# Minibinder design against a putative pre-16S rRNA nuclease

A loop tryptophan, with a methionine beside it, marks this site on a putative pre-16S rRNA nuclease from Verrucomicrobiota. The binding surface continues across a strand and onto neighboring helices.

Target sequence: MNAHPPKEEGSGRLLGVDLGSARIGLALSDELGWMAHPLQTLKRSPESAQEIALIASEKKVTTIIVGLPRNMNGTYGPAAEHCQSFAKELRQLTQATVILWDERLTTAAAARRLHETGLNSKQQRSIIDQVAAQQILQDWMDAQSKIEDGR

Starting binder, 66 residues: PSEKEREKLRKEIIEFYEKQRKKFKGNKEYLKALEEYMEYFKEWMENEDGYIRVKLFLEQLKRRFR

Modelled complex:
């Protein structure tokens, strides 16, 4: 028997967050938590955590996955510290569980997928932050599914 | 994207939907999710940014649920 309560029907969506210095990319899961899709891009501001908390409430999100970036040498630096501080602030503004997820090459993967679409540079810039958030969220969801299958 | 490009993508979505319903007949959870994905496509095809989302998401679905 599972030790935790079952999710409510029609709730329990997940939100992916790509926290950039100027912009924030958002992605949302389907109801079953199988596939992530791009949602929107926010302009970074002092109000960003409140904006995300409101979006999470509107979309009935129960878990928020915030990407935790690494330096090029694989270490954590100032960007990671900002994500940790942002997650702490966000936890005080939402009932959703906030998880920091170690991202790897998600921006590069997003860029390659956008290149394959044949979009021009302007179109790619308009959505790349959301696609990066999508990759963060999808990677987390896939990792949870693999854990369940592999025991 | 032109209206011709949008119509071509709509046909691709319909073909994908019909193929998946046949292939995954009896899988209630997947078929429920597939209907949600079709609602996303319907919504996204109505705006400028949605064409991009449809292309990206459809490709992901095809890879995931071959």
């Amino acid at each position: 028997m599972n030790a935790h309560p079952p999710k409510e029907e029609g709730s329990g969506r997940l939100l992916g967050v790509d926290l950039g210095s100027a912009r924030i990319g958002l992605a949302l899961s389907d109801e079953l938590g199988w596939m992530a899709h791009p949602l929107q891009t926010l302009k970074r501001s002092p109000e960003s955590a409140q904006e995300i908390a409101l979006i999470a409430s509107e979309k009935k999100v129960t878990t928020i996955i915030v990407g935790l970036p690494r330096n090029m040498n694989g270490t954590y630096g100032p960007a990671a510290e900002h994500c940790q501080s942002f997650a702490k602030e966000l936890r005080q503004l939402t009932q959703a569980t906030v998880i920091l997820w170690d991202e790897r090459l998600t921006t590069a993967a997003a860029a390659r997928r956008l290149h394959e679409t044949g979009l021009n540079s302007k179109q790619q810039r308009s959505i790349i932050d959301q696609v990066a958030a999508q990759q963060i969220l999808q990677d987390w969801m896939d990792a949870q599914s693999k854990i369940e299958d592999g025991r | 994207p032109s209206e011709k490009e949008r119509e071509k993508l709509r046909k691709e979505i319909i073909e994908f939907y019909e193929k998946q319903r046949k292939k995954f007949k009896g899988n209630k959870e997947y078929l429920k999710a597939l209907e949600e994905y079709m609602e996303y496509f319907k919504e996204w095809m109505e705006n400028e940014d949605g064409y991009i989302r449809v292309k990206l998401f459809l490709e992901q679905l095809k890879r995931r649920f071959r």

All structures and effects on binding here are computed rather than measured, and they may be mistaken.

Binder helix 2 lies along target D30, E31, W34, M35 and H37. Helix 3 also covers target M35 and reaches L114, I127 and D142. Every mutation is in the binder, and each mutant is built on and compared with the best design so far, called the reference.

## 1. K32R and A33M

In helix 2, K32 only grazes target E31, while A33 rests against target W34. Predicted affinity is higher for this mutant, which becomes the reference. R32 forms a salt bridge with target E31, and M33 spreads over target D30, E31, L32 and W34, although binder R63 loses its bridge to target E116. Fuller coverage of the loop probably helps, but neither mutation is tested alone.

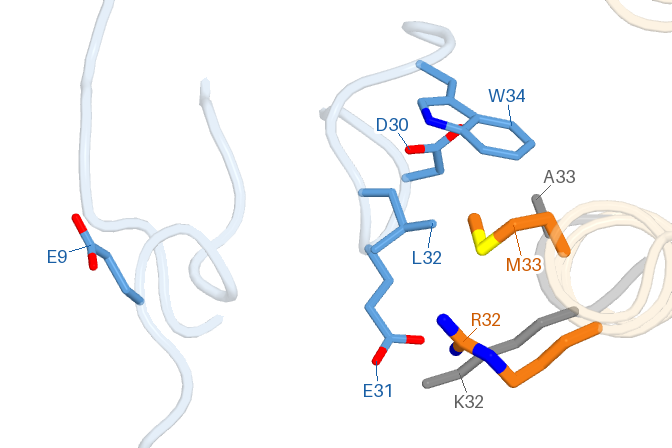
K32R and A33M near target E31, L32 and W34, with old side chains gray, new ones orange and target residues blue. Only one of the repeated predictions is pictured each time, with dashes for its possible hydrogen bonds; the discussion ignores those that don't recur across predictions.

## 2. M33G, E36R and Q60D

M33 covers the target loop, E36 pairs with target R13, and Q60 hydrogen-bonds to target Q134 and Q138. The mutant ranks far worse. R36 and D60 form salt bridges with target E31 and R113 respectively, but G33 hardly reaches the loop and binder R32 loses its bridge. Lost packing and glycine's poor helix propensity may outweigh the new charge pairs.

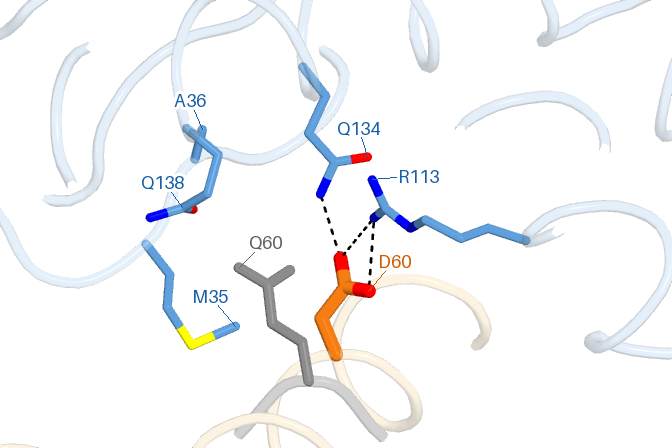
Q60D near target R113, Q134 and Q138.

## 3. Y37R, I52S and R64N

Y37 hydrogen-bonds to target D30, I52 sits against target L119 and I127, and R64 pairs with target D142. Predicted affinity is much lower. The mutant cannot be placed reliably, so its contacts are unknown. Disturbing three separate parts of the interface may leave too little to hold it.

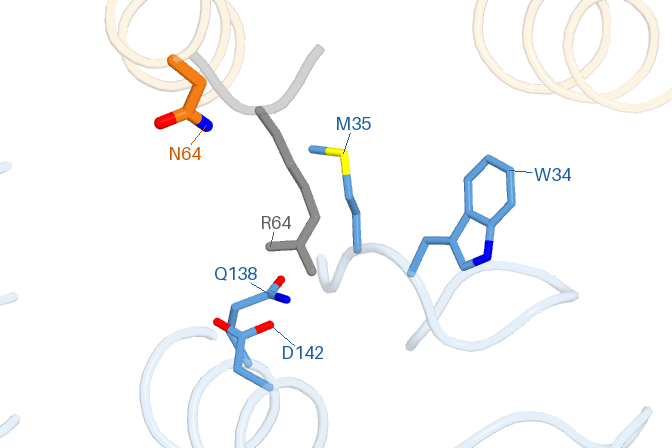
R64N near target M35 and D142, with the mutant laid onto the reference pose.

## 4. Y40F

Y40 in helix 2 leans on target H37, and this mutation removes only its hydroxyl. The change is expected to hurt. F40 still meets the same histidine, and the contacts do not explain the decline.

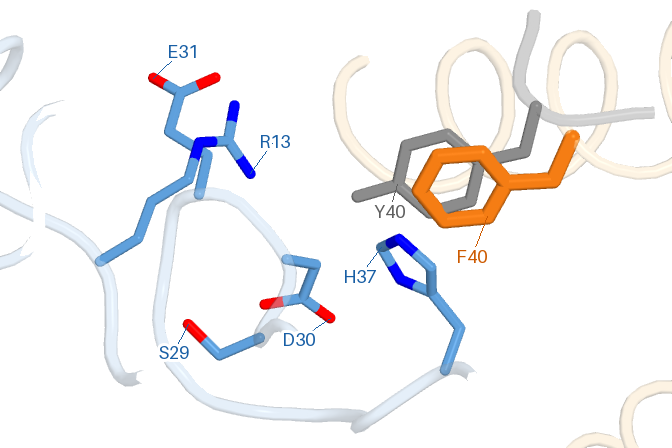
Y40F near target R13 and H37.

## 5. P1T and R64Y

The terminal P1 brushes target Q123, while R64 in helix 3 lies against target M35 and bridges to D142. The mutant ranks about the same and is not kept. T1 has no lasting contact. Y64 retains the methionine packing and hydrogen-bonds to target D142, suggesting that a long neutral donor can stand in for the charge.

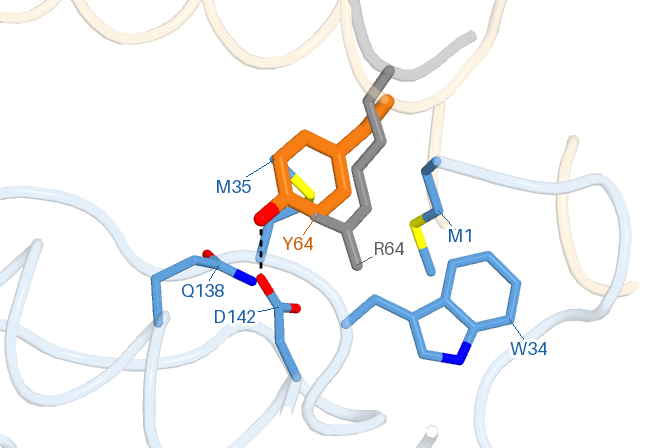
R64Y near target M35 and D142.

## 6. R32V and F65L

R32 pairs with target E31, and F65, near the end of helix 3, touches target W34 and M35. Together the mutations are expected to hurt substantially. V32 makes no steady contact, L65 keeps only the tryptophan, and binder E29 loses its loop packing. Both helices appear to loosen around the loop, with neither mutation's share established.

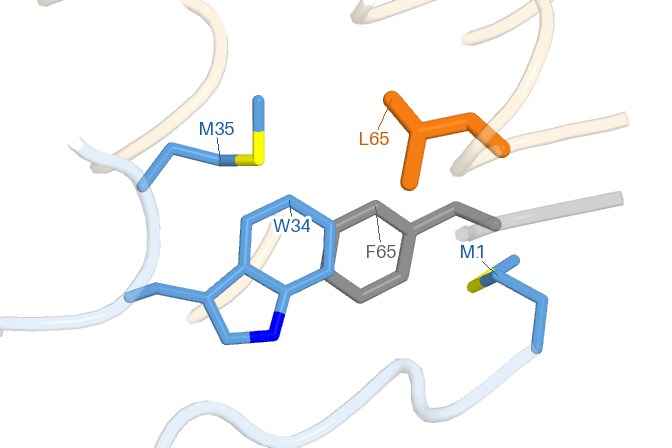
F65L near target W34 and M35.

## 7. K55R, L56A and R64E

Along helix 3, K55 hydrogen-bonds to the backbone of target T117, L56 contacts target L114, and R64 pairs with target D142. This combination ranks much worse. R55 loses the backbone bond, A56 touches target V131 instead, and E64 puts a negative charge beside target D142. Repulsion and reduced hydrophobic bulk are both plausible causes.

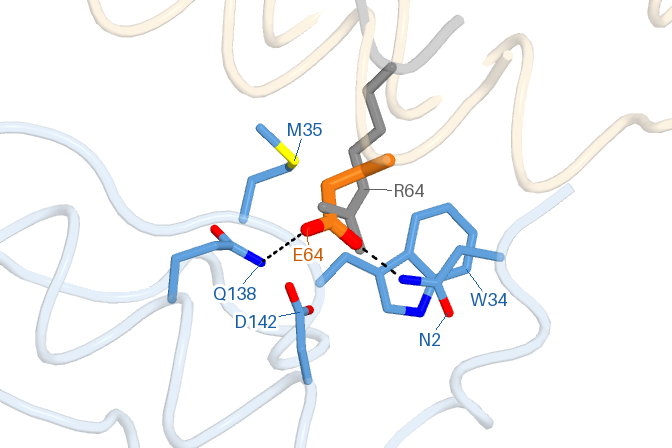
R64E near target M35, Q138 and D142.

## 8. E29F and L56E

E29 lies across target L32 and W34, and L56 meets target L114. Predicted affinity is far lower. F29 trades the tryptophan for target E8, E56 finds no stable partner, and binder I52 loses target I127. A carboxylate probably suits this nonpolar patch poorly, though F29 may also contribute.

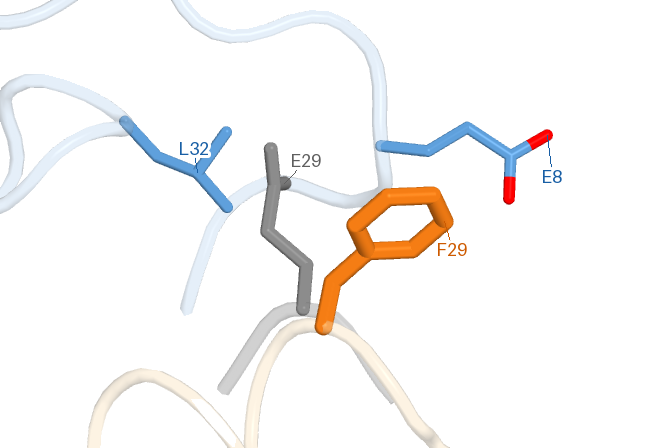
E29F near target E8 and L32, with the reference binder laid onto the new pose.

## 9. Y37H, I52V and F57N

Y37 contacts target D30 and M35, I52 touches target L119 and I127, and F57 covers target M35 and H37. The result ranks far worse. H37 and V52 in the binder keep their predecessors' partners, whereas N57 only skims the surface. That points toward the missing phenyl ring without isolating it.

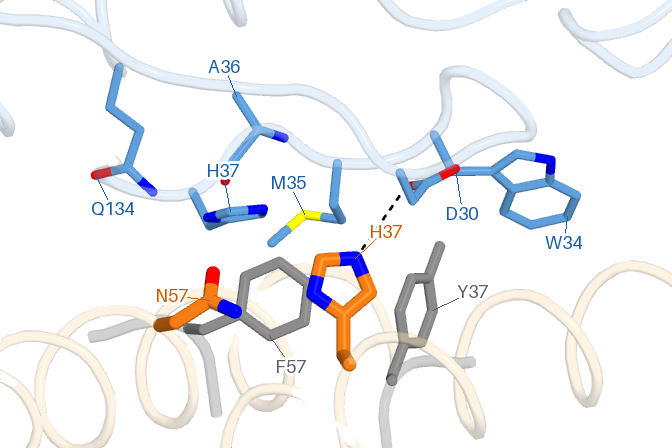
Y37H and F57N near target D30, M35 and H37.

## 10. E29Q, M33V and F57A

E29 and M33 share target L32 and W34, while F57 spans target M35 and H37. Predicted affinity is lower. Q29 touches target P5 and L32, V33 retains only the tryptophan, and A57 scarcely reaches its neighbors. Binder Y37 also loses its hydrogen bond to target D30. The smaller side chains likely leave the center of the site underpacked.

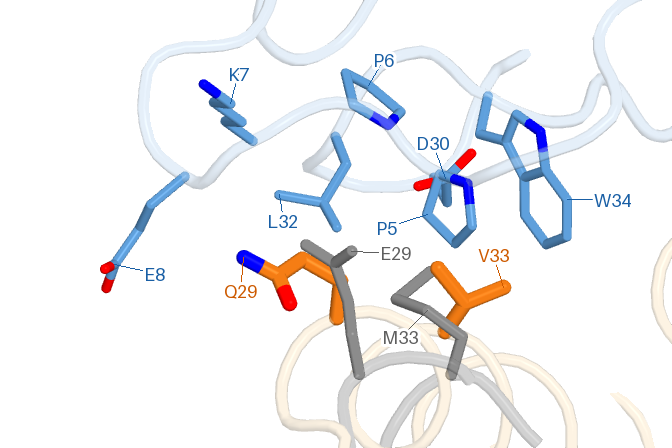
E29Q and M33V near target P5, L32 and W34.

## 11. L56I

L56 rests on L114 in the target's helical patch. Its isomer, isoleucine, ranks better and is carried into the reference. I56 keeps that contact and adds target I127 and V131, while binder K55 gains target L119. Branching closer to the backbone seems to fit this hydrophobic surface more closely at no extra size.

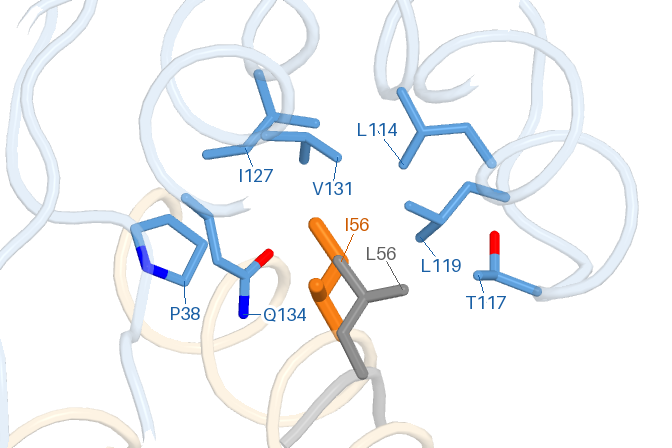
L56I near target L114, I127 and V131.

## 12. Y40I, R53Q and Q60S

In the current reference, Y40 touches target H37 and hydrogen-bonds to R13, R53 bonds to the target backbone at P38 and L39, and Q60 lies against target M35. The set is expected to help, and all three mutations are kept. I40 makes little contact, Q53 hydrogen-bonds to target Q130 and the L39 backbone, and S60 bonds to target R113 and Q134. The new polar contacts may outweigh what position 40 gives up, but individual contributions are unresolved.

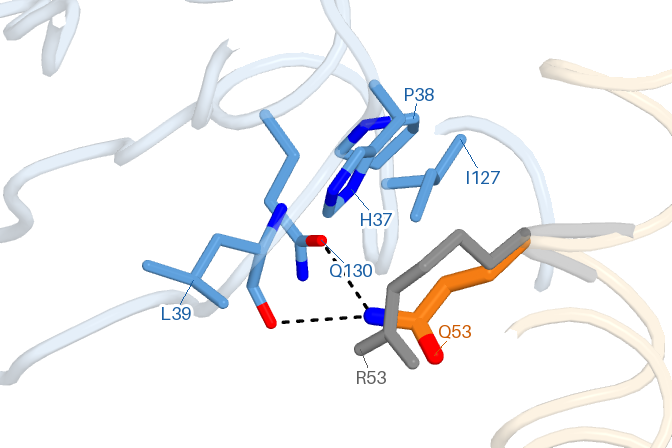
R53Q near target P38, L39 and Q130.

## 13. R63E

R63 in helix 3 sits close to another positive charge, target R113. Reversing its charge leaves predicted affinity essentially unchanged, and the reference stands. E63 forms no persistent contact, so this position probably contributes little.

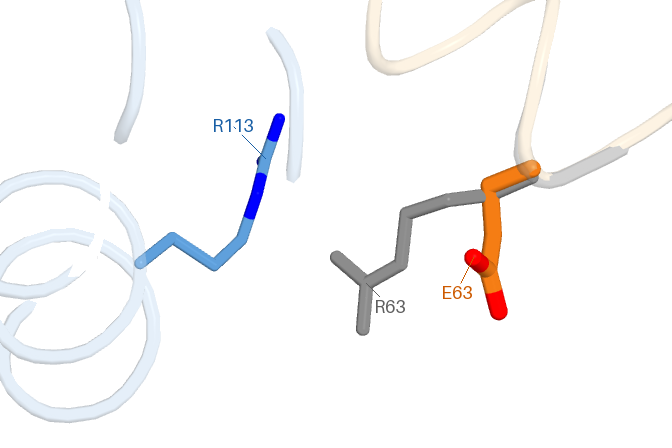
R63E near target R113.

## 14. P1T, I40H and L61W

P1 has no steady partner, I40 grazes target H37, and L61 presses against target M35. This mutant ranks worse. T1 gains a hydrogen bond to target Q123, H40 has no lasting contact, and W61 stays on the methionine. These contacts offer no clear explanation.

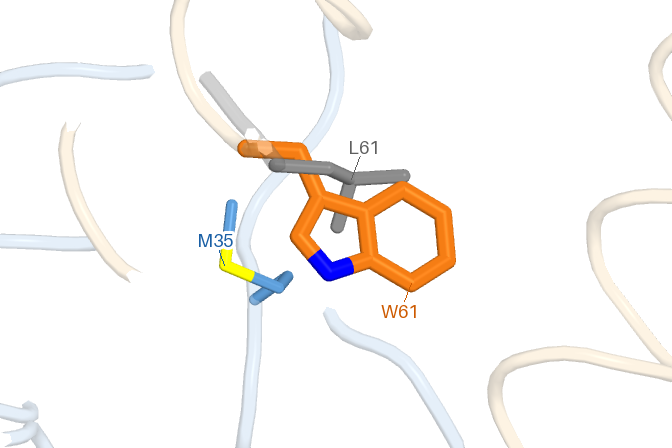
L61W near target M35.

## 15. E29K

E29 in helix 2 rests against target L32 and W34. Lysine is expected to make little difference and is not adopted. K29 keeps only the tryptophan contact, and the tolerated reversal suggests that charge matters little here.

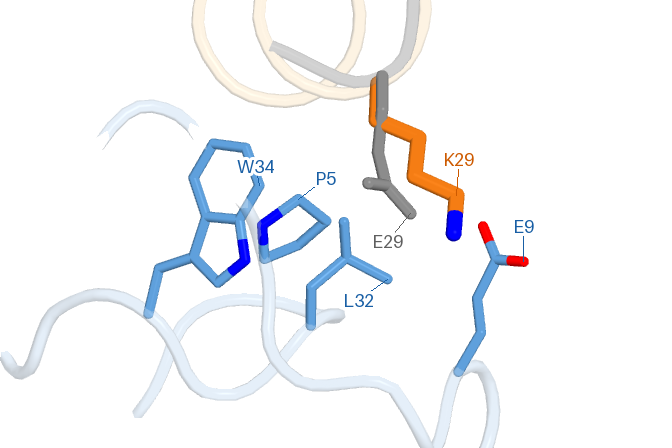
E29K near target L32 and W34.

## 16. E29Q

The same E29, against target L32 and W34, becomes a neutral amide. It ranks about level with the reference, which is retained. Q29 preserves both contacts, consistent with packing through the side chain's carbon stem.

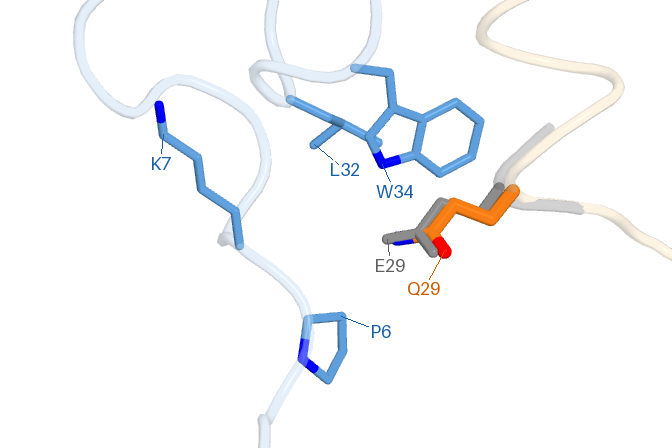
E29Q near target L32 and W34.

## What the target wants

The best design is mutant 12, carrying K32R, A33M, Y40I, R53Q, L56I and Q60S. It ranks far better than the start, and its interface is predicted with confidence.

Final binder: PSEKEREKLRKEIIEFYEKQRKKFKGNKEYLRMLEEYMEIFKEWMENEDGYIQVKIFLESLKRRFR

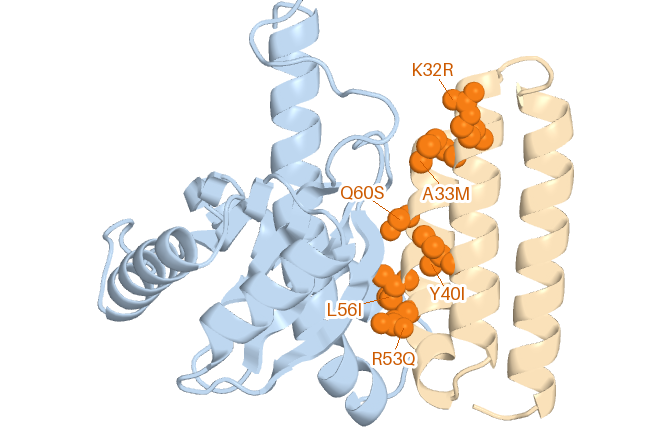
The final complex, with the target pale blue, the binder pale orange and side chains that differ from the start as orange spheres.

The predictions favor broad hydrophobic coverage around target W34, M35 and H37, supplied by methionine at binder position 33 and aromatic rings at 37, 57 and 65. Across the target's helical patch they favor branched nonpolar residues at 52 and 56, with L56I the only gain traced to a single mutation.

Around that packing, the favored design has neutral hydrogen-bonding side chains at binder positions 53 and 60, an acid at 36 facing target R13, and a long donor at 64 facing target D142. Binder positions 29 and 63 tolerate either charge, and the salt bridge from R32 is absent in the final model.

The predictions argue against shrinking binder positions 33 or 57, placing acids at 56 or 64, and trading packing for extra salt bridges. These cautions come from combined mutations, so each remains an inference.